The target is a UPF0033 domain-containing protein from Nitrososphaerota, possibly a single domain of it: MKIDLSKQSNIKTLDLKGQICPWPVIFTMKELQKMNDGDILKVTIDHLPSTLNIPAAASKEGNEVVSSTEIGDGVFQIEIKHNII

The starting design is a 70-residue minibinder: SAYYALRLFREYGIDFEREVRRVEEGASYLEIYDFLLERTGREEAAAIMIFFAFQYADARAAGRLPELFQ

Modelled complex:
């Protein structure tokens, strides 16, 4: 049995400012598909509906939405932990 | 809008309720997107259709379908 207690989650960023429905969800899910279990994706958007639609799609597939915060005037960052189970 | 997405399903002869059930049965977002892209040949149409199918499935599970059509 191999114990990998030292493995750190990688943090990746995805800048989707300027993208509108329905593309932010698709690009986010495509990026998550490339990631390892436990990796963190930080998605930046400026399209308000994506603040609901990205979390809904990601969590339905078992990912953990860690945060969704406004980081600027009309700009949001959604933090998603990728879970492969 | 919801009505535009439903028109796309009708236009391409794709069973909307069947796709919603695939979502409810656990098919992945990209799996259904790729299917819709294959059938329509249009990335924009496939993206709009899958977006609404997931919204609809979520609304149905929560008992909130009427809110989706507001």
């Amino acid at each position: 049995m191999k114990i990998d207690l030292s493995k750190q989650s990688n943090i990746k960023t995805l800048d989707l400012k300027g993208q509108i429905c329905p593309w932010p969800v698709i690009f986010t899910m495509k990026e998550l598909q490339k990631m390892n279990d436990g990796d963190i994706l930080k998605v930046t958007i400026d399209h308000l509906p994506s603040t609901l639609n990205i979390p809904a799609a990601a969590s339905k597939e078992g990912n953990e939405v860690v945060s969704s915060t406004e980081i600027g005037d009309g700009v949001f960052q959604i933090e998603i932990k990728h879970n492969i189970i | 809008s919801a009505y535009y997405a439903l028109r796309l399903f009708r236009e391409y002869g794709i069973d909307f309720e069947r796709e919603v059930r695939r979502v409810e049965e656990g098919a992945s977002y990209l799996e259904i997107y790729d299917f819709l892209l294959e059938r329509t040949g249009r990335e924009e149409a496939a993206a709009i259709m899958i977006f609404f199918a997931f919204q609809y499935a979520d609304a149905r599970a929560a008992g909130r379908l009427p809110e989706l059509f507001q």

The site is mostly helical. The target's W23, V25, I26, M29, A56 and A57, with loop residues C21 and P22, offer a largely nonpolar surface, accompanied by the polar K30, Q33, N53, K60 and E61. The binder meets it mainly through helix 3 (Y29, L30, Y33) and helix 4 (A47, I48, F51, F54). All structures and outcomes here are a prediction model's view of the interface, not laboratory measurements. Each candidate is made from, and compared with, the best design so far, called the parent sequence.

The first candidate, A46G, changes a helix 4 alanine that has no consistent contact with the target. It ranks worse, and the binder can no longer be placed with confidence. Contacts do not explain this, though glycine may make the helix less stable.

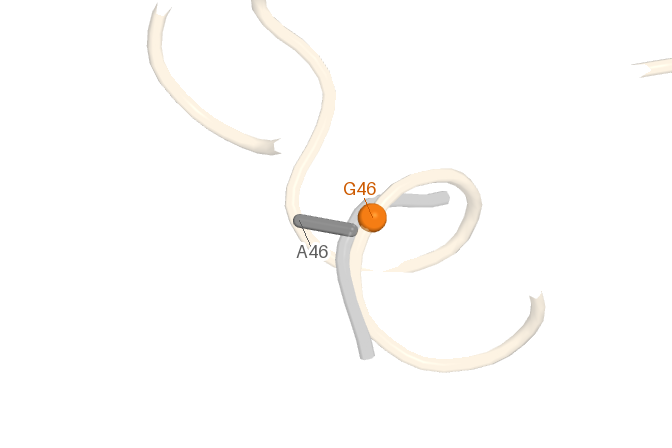
A46G, with no target residue near enough to draw; close-ups show the old side chain in gray, the new one in orange and target residues in blue. Throughout, dashed lines are the polar contacts of just the one model drawn; the description keeps to bonds found in a majority of the models.

Y29L replaces a helix 3 tyrosine that lies against the target's V25, M29 and A57 and makes a backbone hydrogen bond to E61. Predicted affinity decreases, and no reliable pose emerges. Leucine keeps the hydrophobic character but probably lacks the reach and flat face of the ring.

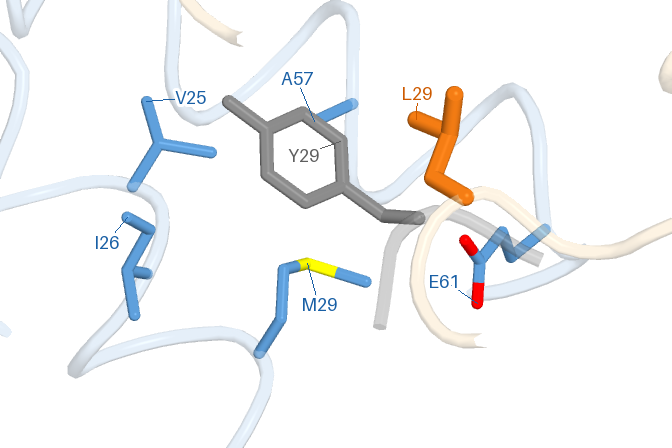
Y29L laid onto the parent's pose, with target V25, I26, M29, A57 and E61.

A47M lengthens a helix 4 side chain that sits against the target's P22 and W23. This candidate is expected to be a weaker binder. Its placement is uncertain, plausibly because methionine needs more room than these rings leave.

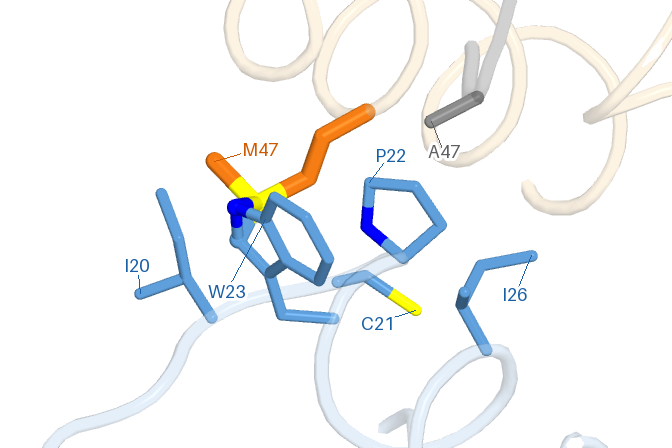
A47M beside target I20, C21, P22, W23 and I26.

Y29R/D58I changes both the tyrosine over the target's V25, M29 and A57 and a helix 4 aspartate that grazes A56 and K60. The pair underperforms in silico, with no dependable complex. A charge on a nonpolar patch could be costly, as could losing an acid near K60, but the effects cannot be separated here.

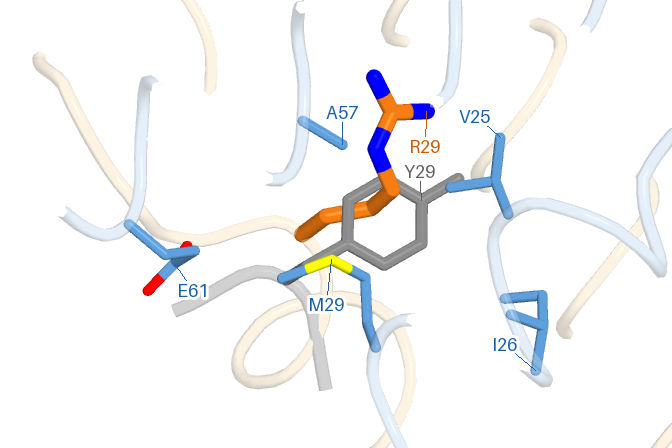
Y29R with target V25, I26, M29, A57 and E61.

Q55N shortens a helix 4 amide that makes no lasting contact with the target. Predicted binding is stronger, and the change enters the parent sequence. N55 brushes the target's N53, while binder F54 gains packing against A57 and binder Y29 loses it against M29. The benefit may come from a small resettling of helix 4 more than from the asparagine's own contact.

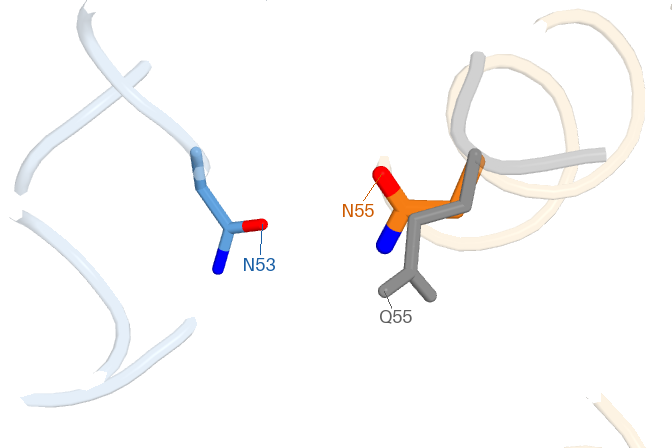
Q55N near target N53.

E43K/A47G reverses a helix 4 charge at the fringe of the target's W23 and removes the methyl group resting on P22 and W23. It ranks far worse, and its pose is unresolved. Either the charge reversal or the more flexible backbone could be responsible, or both.

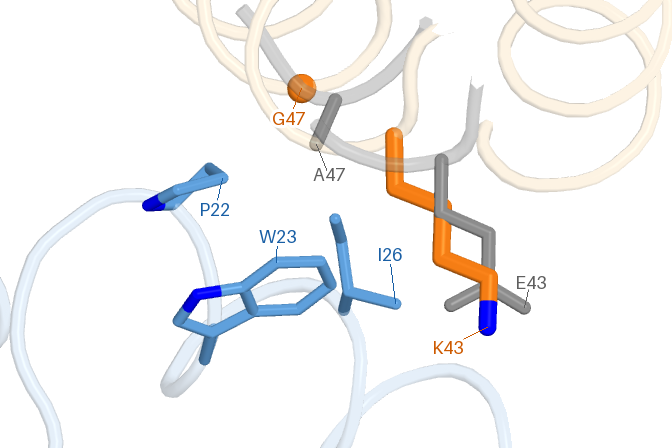
E43K/A47G with target P22, W23 and I26.

A27R/Y29H alters a loop alanine with no regular target contact, along with the tyrosine that now covers the target's V25 and A57 and bonds to E61. Predicted affinity decreases sharply, leaving no trustworthy pose. Histidine may be too small and polar for this patch, although the added arginine could also contribute.

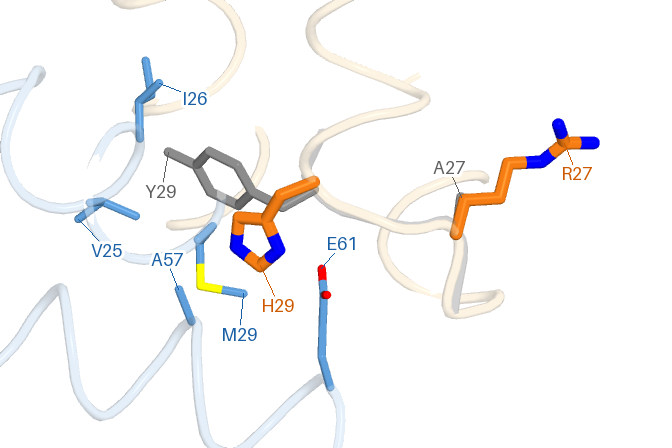
A27R/Y29H laid onto the parent's pose, with target V25, I26, M29, A57 and E61.

Y33W enlarges the helix 3 aromatic that leans on the target's I26. The result is expected to be a much weaker binder, and it does not dock convincingly. Aromatic character alone seems insufficient, and the wider indole may not fit where the tyrosine does.

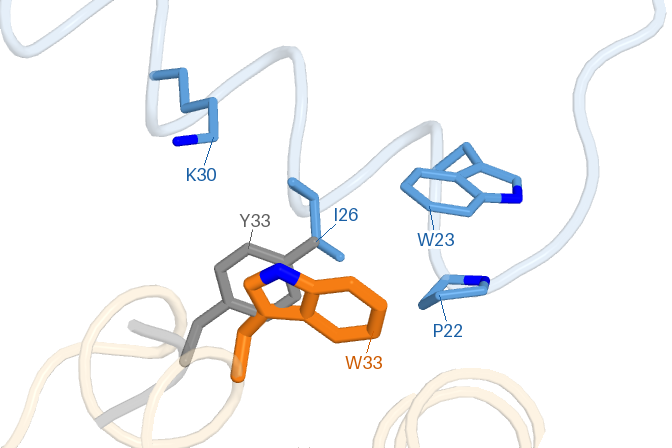
Y33W among target P22, W23, I26 and K30.

F51Q puts an amide in place of the helix 4 ring that covers the target's C21, P22 and N53. It underperforms badly in silico, with no clear binding mode. Glutamine could in principle hydrogen-bond to N53, but it is probably a poor substitute for a nonpolar ring against cysteine and proline.

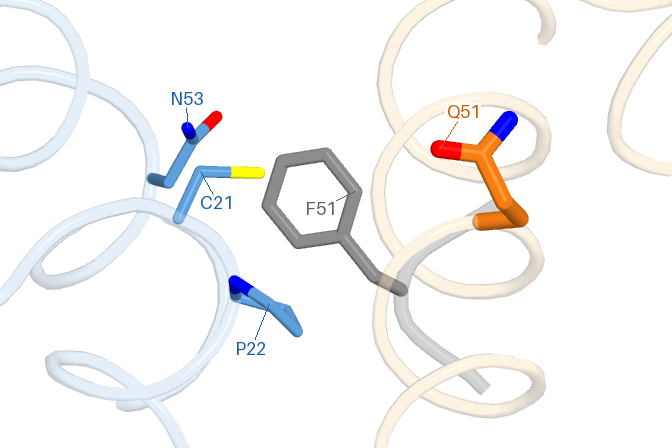
F51Q laid onto the parent's pose, with target C21, P22 and N53.

Y29R, now on its own, replaces the tyrosine that contacts the target's V25, A57 and E61. Predicted binding is far weaker, and the placement is unreliable. Arginine might seem a natural partner for E61, but the existing hydrogen bond is a backbone one, and the side chain's main job appears to be covering nonpolar surface.

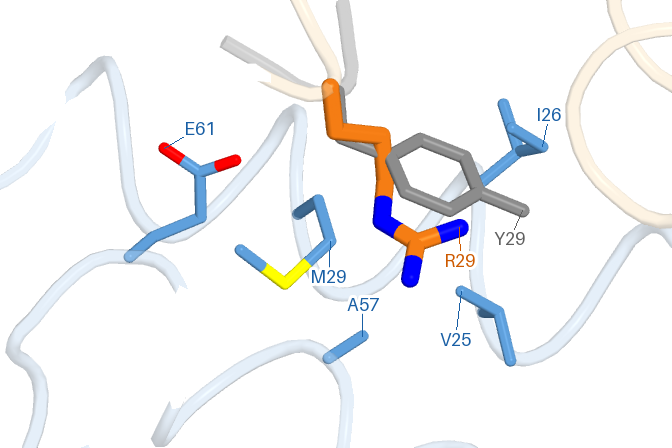
Y29R beside target V25, I26, M29, A57 and E61.

Y33A/N55L strips away the ring that meets the target's I26 and makes the light contact with N53 nonpolar. This candidate ranks far worse and has no well-defined pose. Uncovering I26 is a plausible cost, but it cannot be distinguished from the loss of the binder's N55.

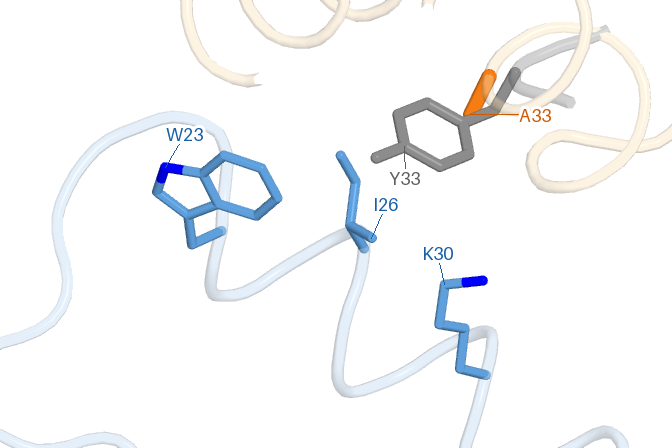
Y33A with target W23, I26 and K30.

A47Y/F51H changes the alanine against the target's P22 and W23 and the phenylalanine over C21, P22 and N53. Predicted affinity decreases greatly, and the complex is uncertain. Crowding at position 47 and polarity at position 51 would each agree with the earlier single changes, though neither is isolated here.

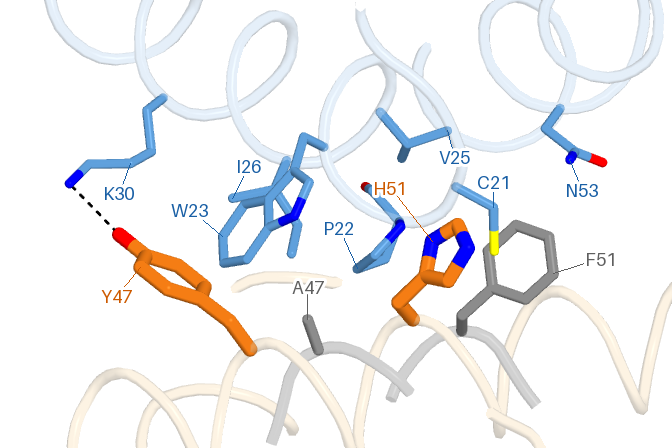
A47Y/F51H with target C21, P22, W23, V25, I26, K30 and N53.

L30M exchanges the helix 3 leucine nestled against the target's M29, K30 and Q33 for another hydrophobic residue of similar size. It is expected to be a much weaker binder, with no credible pose to inspect. Leucine's branched shape may matter here, and the more flexible methionine may cost more to hold in place.

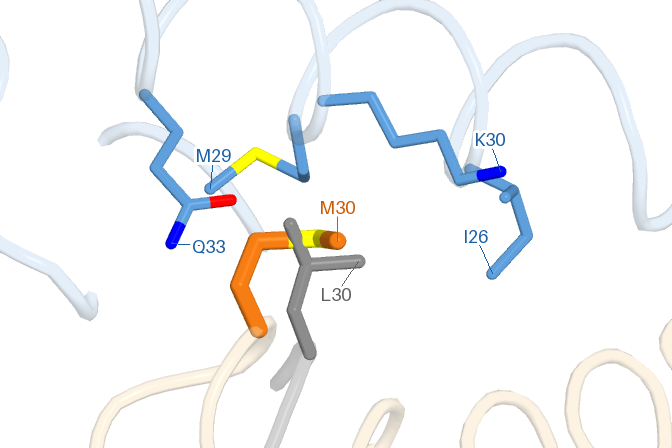
L30M beside target I26, M29, K30 and Q33.

F35Y adds a hydroxyl to a helix 3 ring that has no persistent contact with the target. The candidate outperforms the parent sequence in silico and takes its place, carrying N55 along. Y35 does not engage the target either, so the contacts offer no explanation; an effect on the binder's own fold or surface is possible.

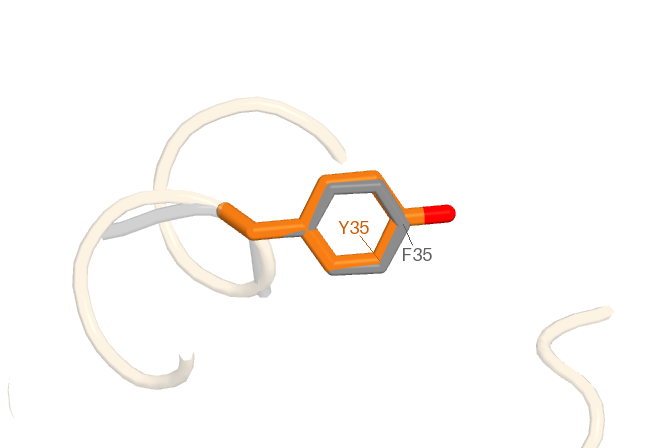
F35Y, with no target residue close enough to draw.

V23R/A47G changes a helix 2 valine, by now only skimming the target's K60, and the alanine against P22 and W23. Predicted binding is much weaker, and no pose is convincing. Repulsion between arginine and K60 is one possibility, but the glycine's share is unknown.

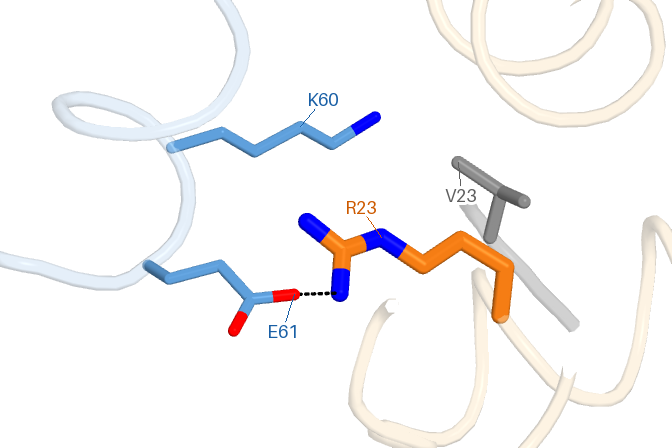
V23R near target K60 and E61.

I50A trims a helix 4 isoleucine that only just reaches the target's I26. It ranks far worse. A50 has no stable target contact, and binder F54 comes away from A56 and A57, although binder Y29 regains M29 and binder D58 forms a salt bridge with K60. The isoleucine may brace the helices that present the interface, a role for which the new contacts apparently do not compensate.

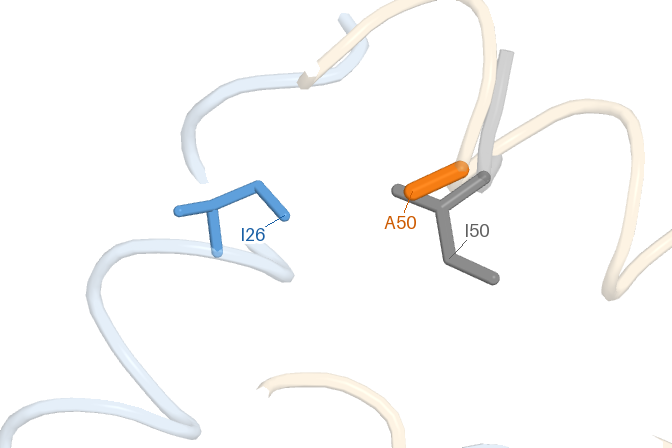
I50A beside target I26.

S28K puts a lysine in the loop before helix 3, where serine makes glancing contact with the target's E61. Predicted affinity decreases steeply, and the binder's position is in doubt. The opposite charges look complementary, and with no reliable contacts to examine, the cause remains unclear.

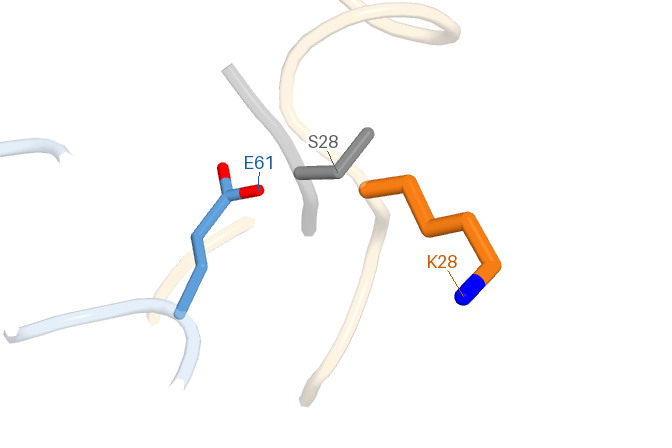
S28K laid onto the parent's pose, with target E61.

S28K/A47G combines that same change beside the target's E61 with removal of the methyl group against P22 and W23. Predicted binding is stronger, and both changes are kept. K28 now lies against E61, while G47 lightly touches P22 and I26. Binder E43 gains packing against W23 and binder E44 against P22, whereas binder F51 loses P22. Glycine may let helix 4 settle differently, in a way that also accommodates the lysine. Since S28K alone and A47G with other partners all rank far worse, the benefit seems to depend on the combination.

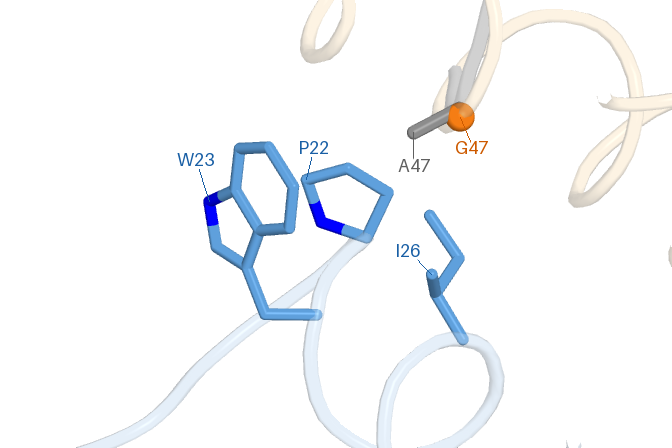
A47G with target P22, W23 and I26.

The best design carries S28K/F35Y/A47G/Q55N, ranks far better than the start and has a confidently predicted interface: SAYYALRLFREYGIDFEREVRRVEEGAKYLEIYDYLLERTGREEAAGIMIFFAFNYADARAAGRLPELFQ

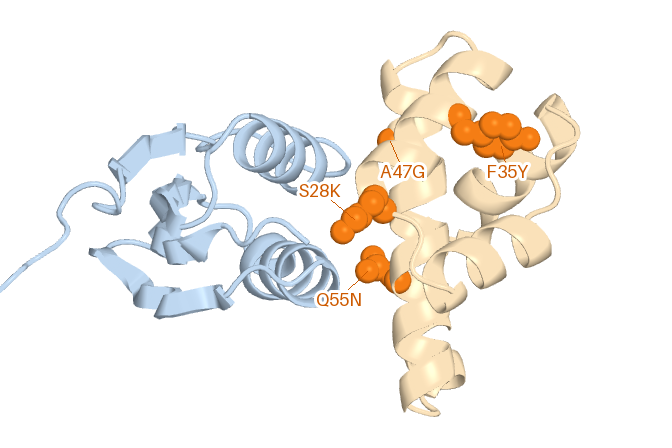
The final complex, with the target in pale blue, the binder in pale orange and the side chains that differ from the start as orange spheres.

For this target, the predictions favor a closely fitted, largely nonpolar face on two binder helices. On helix 3, that means tyrosine at 29 over the target's V25, M29 and A57, with its backbone hydrogen bond to E61, leucine at 30 against M29, K30 and Q33, and tyrosine at 33 on I26. On helix 4, it means phenylalanine at 51 against C21 and N53. The binder's I48 on P22, F54 on A56, A57 and K60, and E43 and E44 around P22 and W23 complete the modelled interface, though none of these is varied alone.

The predictions also favor a small residue at binder position 47, with glycine preferred only alongside lysine at 28, and they favor keeping I50, N55 and Y35 despite little or no direct contact. They disfavor bulk at 47, glycine at 46, a polar residue at 51, and smaller or charged replacements at 29. Even conservative changes such as L30M and Y33W greatly lower predicted affinity, which suggests that shape matters here as much as chemical class.